An arginine on a loop of the target, a DUF2141 domain-containing protein from Sphingomonadales, stands out at this site: the starting nanobody meets it with a salt bridge, a backbone hydrogen bond and side-chain packing. All complexes described here are computed models, and the binding outcomes are predicted from them rather than measured.

Target: MPAPPAGPAASAQAPGETITITVTDLRSAKGIVRACMTADEHSFPRCRGVAGAFGATAQAREGSVSFTFRHVRPGHYAIALLHDENNNGKADRALGMMPREGFGFSRDAKVRMGPPSFSDAALDLGGKDRELTIRMRYML

Starting nanobody: DVQLQASGGGSVQAGGSLRLSCVASQNLNRFFFEGWYRQVPGSQRERVALIIFDDIKYAGSVEGRFTISRDNAKNSIYLQMNNLKPEDSAVYYCRAYGGGDYWGQGTQVTVSS

Here is the predicted structure of the unmutated complex.
């Protein structure tokens, strides 16, 4: 097997790397999973309307779901995941008045009093291709 | 430790608009979700609109007429209510959940025909 060239693997001219996020521990295949990867600590855990943020959705599946973000420039990023099992968007007459969505965060940051801080979830990405695994967790 | 102050209610004729505001004493990103609920005396409090991260959900009865939004720099959550109907008359409460379950004091909305 010819070895791939080791050429400009350290090239500073590369526009960014590929980050693959595998979400595990989905309790159901219902609905969708949303991913938000951002370097903006003031917006985390949200990506809607945030310049430079990477957002994606995927259909939930038994086992795991993966997201691929390409051209990720080097930076300090946090990732937030949301499993929306009821993808019809209705909020009528919620029993117990609690949403049932699942959530997950980079570094498996612990969730004690709310979403983790950006600093607890953030890690350096974009210097090389990375594969991350994040567990989905549910409050109810 | 968390306080929510709701305002913006009032009286308006059917077809009119109102904008509710809710100011939190802490940054909104500490919460898993925030939203607006309403209650008519003698009835259960019902969910009107909810923000969970990038997801927004509405009660079917207000979808297309109400818009929830937030301004994290001002620690504020808004409910723009358009094309108001007498059935929308209620006390509106903002809510935020994370480390506790926090409610605003309510603001009255009255829609006359």

That arginine is target Arg46. Numbering runs sequentially along each chain, not by an antibody scheme. Every substitution is in the binder, and each variant is compared with the baseline, the best design so far.

## Position 99

Glycine 99 to phenylalanine alters a CDR3 residue whose backbone hydrogen-bonds to that of target Met113. Predicted affinity is lower, and the baseline stays. The pose shifts, and the new ring takes over target Val111, Gly114 and Met139 from binder Phe32, suggesting that the two rings compete for one patch.

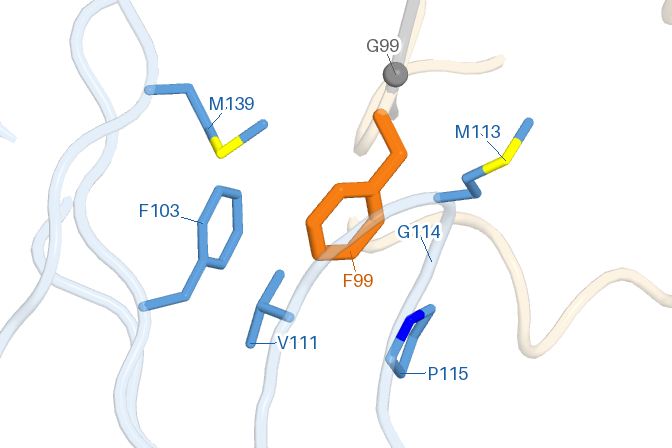
Glycine 99 to phenylalanine, with the old binder overlaid on the new pose, shows the old residue in gray, the new in orange and target residues, including Val111 and Met139, in blue. In every panel, a dashed line is a polar contact in that particular model; a bond that most other predictions lack is treated as absent in the text.

## Position 50

In CDR2, leucine 50 to tyrosine replaces a side chain resting on target Pro99. Predicted affinity falls sharply, so leucine stays. No reliable pose emerges; perhaps the larger, rigid ring does not fit.

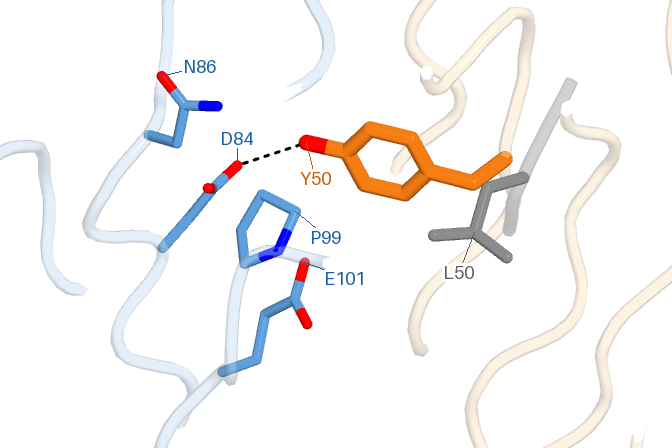
Leucine 50 to tyrosine, with target Asp84, Asn86, Pro99 and Glu101.

## Position 55

Aspartate 55 to glutamate lengthens a CDR2 residue that forms a salt bridge with target Arg34 and touches Leu82, close to the acidic Asp84 and Glu101. Predicted affinity is higher, making this the baseline. Glutamate keeps the bridge, adds packing against Arg34 and no longer sits near Glu101, so better packing and less repulsion may both contribute.

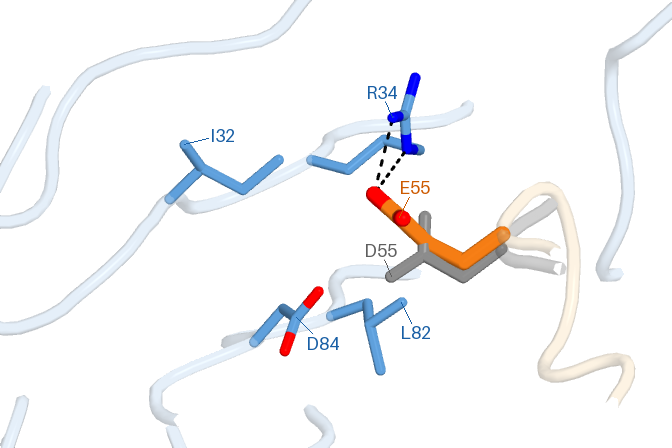
Aspartate 55 to glutamate, with target Arg34, Leu82 and Asp84.

## Positions 52, 55 and 57

This variant combines isoleucine 52 to glutamine, glutamate 55 to aspartate and lysine 57 to glutamate, all in CDR2. Ile52 touches target Leu82, Pro99, Glu101 and Phe103; Glu55 pairs with target Arg34, and Lys57 with target Asp84 and Glu101. Predicted affinity is much lower, and none is kept. The pose is uncertain. Reversing a charge beside two acids is the obvious suspect, though its effect is not isolated.

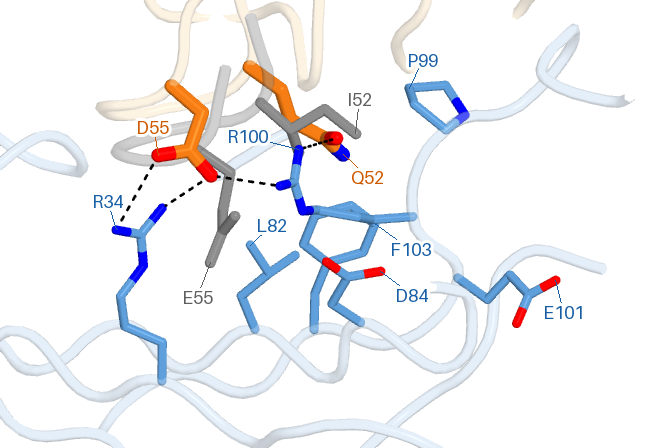
Glutamate 55 to aspartate and isoleucine 52 to glutamine, with target Arg34, Leu82 and Glu101.

## Positions 52, 54 and 99

Isoleucine 52 to arginine comes with aspartate 54 to methionine and glycine 99 to arginine. Ile52 has mostly nonpolar partners, Asp54 in CDR2 hydrogen-bonds to the backbone of target Cys47 and Arg48, and Gly99 to that of target Met113. The set is dropped, with far lower predicted affinity. In a shifted pose, Arg52 pairs with target Asp84 and Glu101, while Met54 moves to target Arg34, Leu81 and Leu82. The new salt bridges apparently cannot make up for the lost loop contacts and packing.

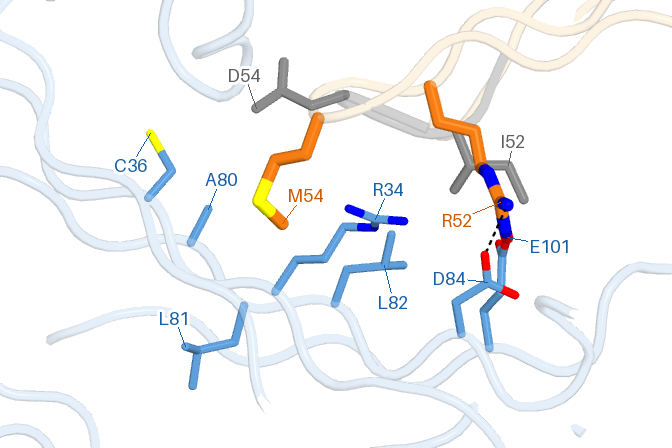
Aspartate 54 to methionine and isoleucine 52 to arginine, with target Arg34, Leu82, Asp84 and Glu101.

## Position 33

Phenylalanine 33 to leucine trims a CDR1 side chain lying against target Met98 and Pro99. Predicted affinity drops steeply, leaving the baseline unchanged. The binder cannot be placed reliably; with these neighbors, it may depend on the ring's packing.

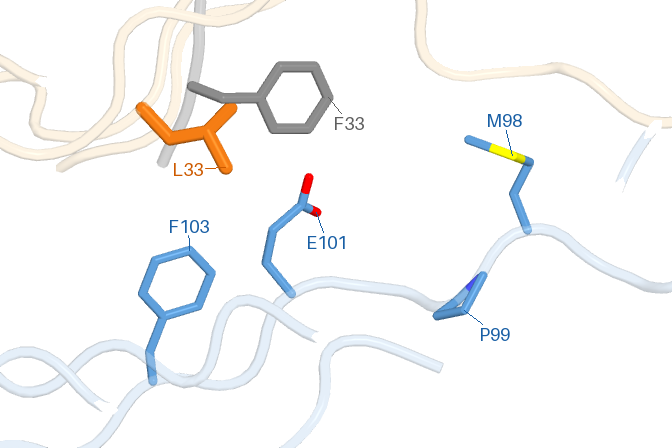
Phenylalanine 33 to leucine, with target Met98, Pro99 and Phe103.

## Position 97

In CDR3, tyrosine 97 to leucine replaces a ring contacting target Met98 and Met139. The variant has much lower predicted affinity and is set aside. There is no dependable pose, but methionines often pack well against aromatic faces, which leucine lacks.

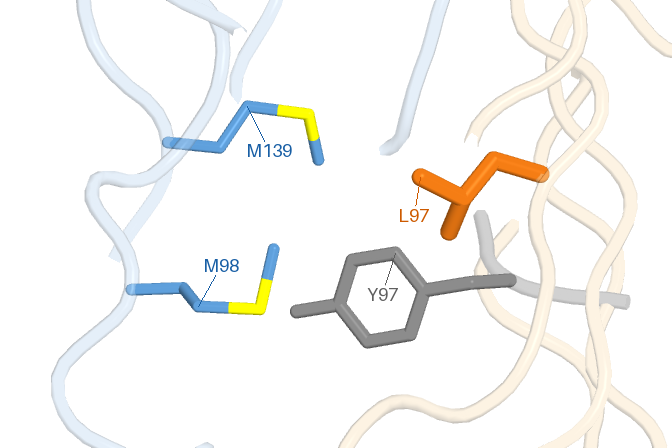
Tyrosine 97 to leucine, with target Met98 and Met139.

## Positions 33, 53 and 95

Here phenylalanine 33 to leucine joins phenylalanine 53 to leucine and arginine 95 to histidine. Phe33 touches target Met98 and Pro99; Phe53 in CDR2 sits against target Pro45, Phe103, Phe105 and Pro115; Arg95 in CDR3 hydrogen-bonds to the backbone of target Met97. Predicted affinity is higher, and all three enter the baseline.

Leu33 has no persistent contact, Leu53 keeps target Pro45, Phe103 and a backbone hydrogen bond to Arg46, and His95 meets target Gly96. Binder Lys57 gains packing against target Gly89 and Lys90. Since Leu33 alone is so costly, its effect seems to depend on its companions, though the contacts do not show how.

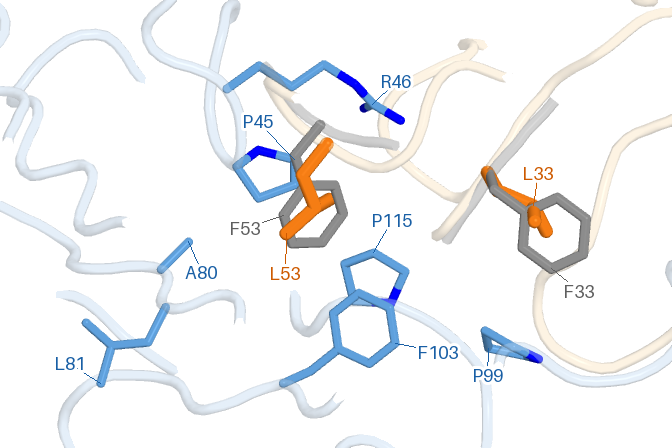
Phenylalanines 53 and 33 to leucine, with target Pro45, Arg46, Pro99 and Phe103.

## Positions 29, 32 and 99

Next come asparagine 29 to serine, phenylalanine 32 to leucine and glycine 99 to alanine. In CDR1, Asn29 hydrogen-bonds to target His42, Phe44 and Arg46, and Phe32 covers a target patch including Phe103, Phe105, Val111 and Met139. Gly99 only grazes target Met113 and Gly114. Predicted affinity is far lower, so the baseline holds. Without a trustworthy pose, lost CDR1 contacts are a plausible cause, but crowding at position 99 is also possible.

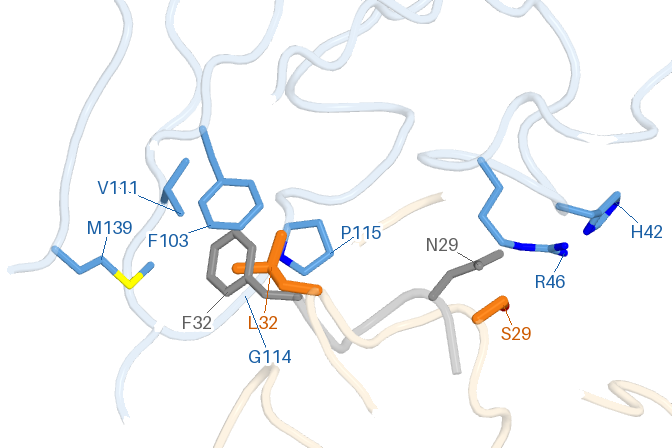
Phenylalanine 32 to leucine and asparagine 29 to serine, with target His42, Arg46, Phe103 and Val111.

## Position 97 again

Tyrosine 97 to tryptophan enlarges a ring now touching target Met97, Met98 and Pro99. Predicted affinity is about the same, and tyrosine remains. Tryptophan trades target Met97 for Met139, consistent with either aromatic serving here.

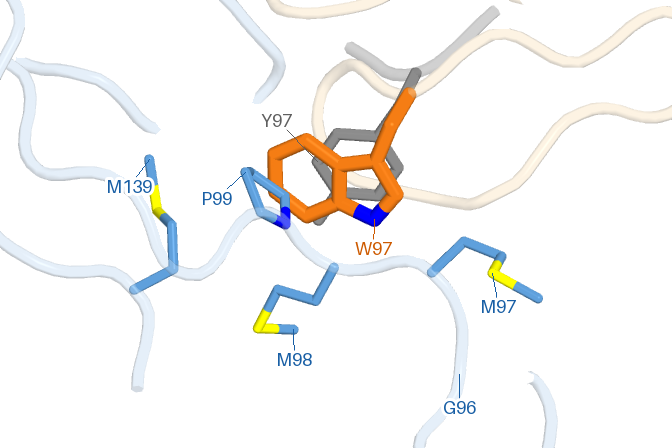
Tyrosine 97 to tryptophan, with target Met97, Met98, Pro99 and Met139.

## Position 53

Leucine 53 to phenylalanine restores the original residue where leucine contacts target Pro45 and Phe103. This lowers predicted affinity, so leucine is retained. The ring regains target Phe105 and Pro115, but binder Phe31 loses its backbone hydrogen bond to target Arg46. The extra bulk may keep the neighboring backbone from settling.

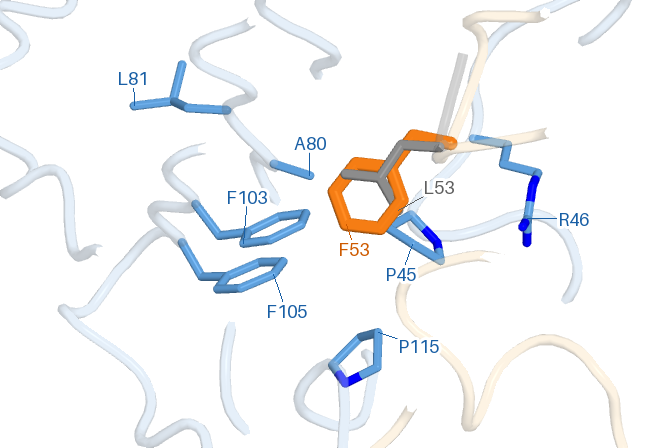
Leucine 53 to phenylalanine, with target Pro45, Arg46, Phe103 and Phe105.

## Position 58

Tyrosine 58 to leucine changes a CDR2 residue bonded backbone to backbone with target Gly89 and Ala91. With predicted affinity essentially unchanged, the baseline stands. Leucine makes the same hydrogen bonds, which probably explains the tolerance.

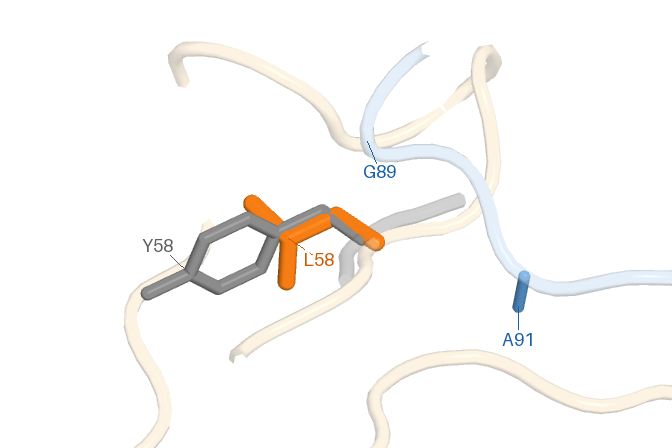
Tyrosine 58 to leucine, with target Gly89 and Ala91.

## Position 55 again

Glutamate 55 to valine replaces the acid that pairs with target Arg34, touches Leu82 and lies near Asp84. Predicted affinity rises, and valine joins the baseline. It still packs against Arg34 and Leu82, with neither the salt bridge nor the repulsion. As with the earlier move from aspartate, packing with less charge conflict seems to be what counts.

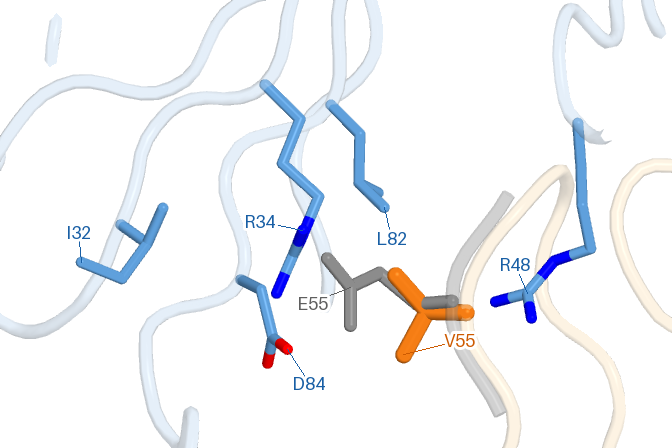
Glutamate 55 to valine, with target Arg34, Leu82 and Asp84.

## Positions 52, 53 and 95

Isoleucine 52 to leucine is combined with leucine 53 to phenylalanine and histidine 95 to arginine. Ile52 now contacts target Glu101 and Phe103, Leu53 target Pro45 and Phe103, and His95 target Met97. Predicted affinity is much lower, and nothing carries forward. Leu52 and Phe53 touch more residues and Arg95 bonds to the backbone of target Met97, but the binder backbone at 53 and 54 loses hydrogen bonds to target Arg46 and Arg48. Poorer seating on that loop may be responsible, though no single substitution can be blamed.

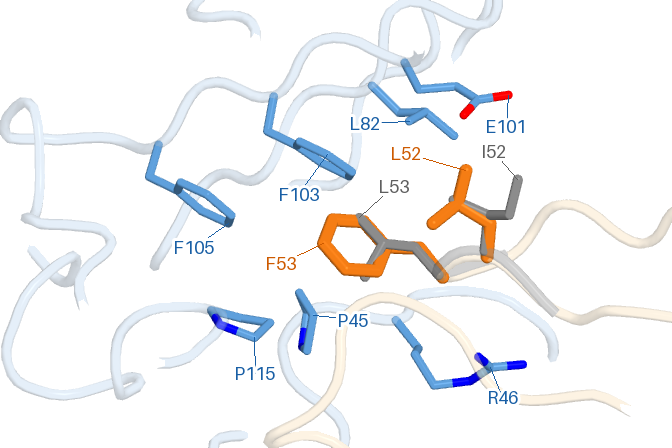
Leucine 53 to phenylalanine and isoleucine 52 to leucine, with target Arg46, Leu82 and Phe103.

## Position 54

Aspartate 54 to proline alters the residue lying along target Arg46, Cys47 and Arg48, hydrogen-bonding through both side chain and backbone. Predicted affinity falls a long way, and aspartate stays. No convincing pose results. Proline lacks both the carboxylate and the amide hydrogen, so it probably cannot sustain those bonds.

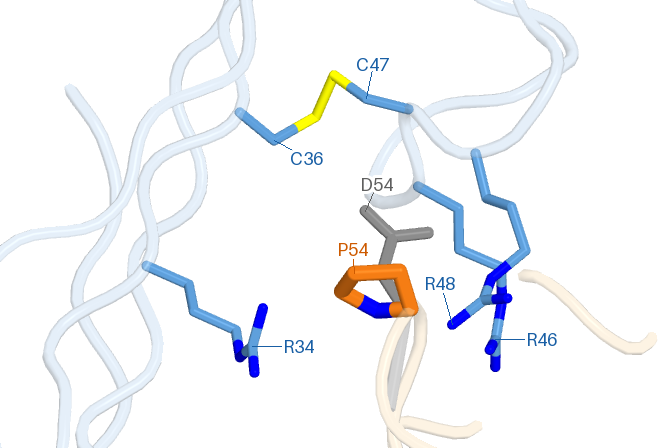
Aspartate 54 to proline, overlaid on the earlier design's pose, with target Arg46, Cys47 and Arg48.

## The final design and what the target favors

The best design is the Val55 variant: DVQLQASGGGSVQAGGSLRLSCVASQNLNRFFLEGWYRQVPGSQRERVALIILDVIKYAGSVEGRFTISRDNAKNSIYLQMNNLKPEDSAVYYCHAYGGGDYWGQGTQVTVSS

It carries phenylalanines 33 and 53 to leucine, aspartate 55 to valine and arginine 95 to histidine. Its predicted affinity is far higher than the starting nanobody's, and its interface is modeled with confidence.

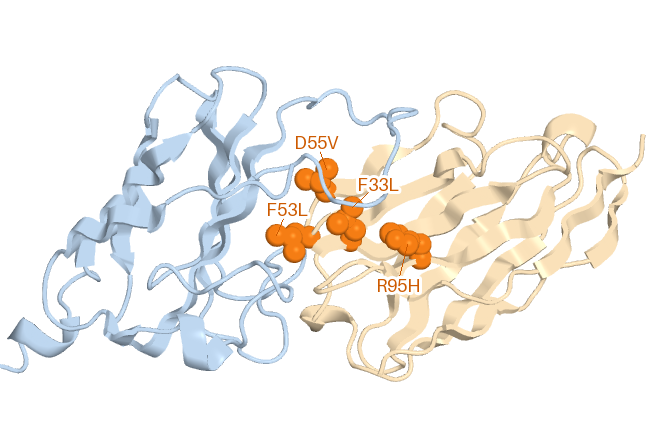
The final complex, with the target pale blue, the binder pale orange and side chains that differ from the start as orange spheres.

The predictions favor a binder that holds the target's Arg46 loop through polar contacts, here from Asn29, Glu34 and Asp54, with Lys57 facing target Asp84 and Glu101. Of these binder residues, only Asp54 is tested alone. The favored models place Phe32 on the hydrophobic patch around target Phe103 and an aromatic at 97 against target Met98. In CDR2 they favor moderate aliphatic side chains: Leu50, Ile52, Leu53 and Val55. Leu33 and His95 are supported only in combination with Leu53, while position 58 binds through its backbone and accepts tyrosine or leucine.

The predictions argue against tyrosine at 50, phenylalanine at 99, proline at 54 and probably an acid at 57. They also disfavor extra side-chain packing that comes at the expense of hydrogen bonds to the target's Arg46 loop.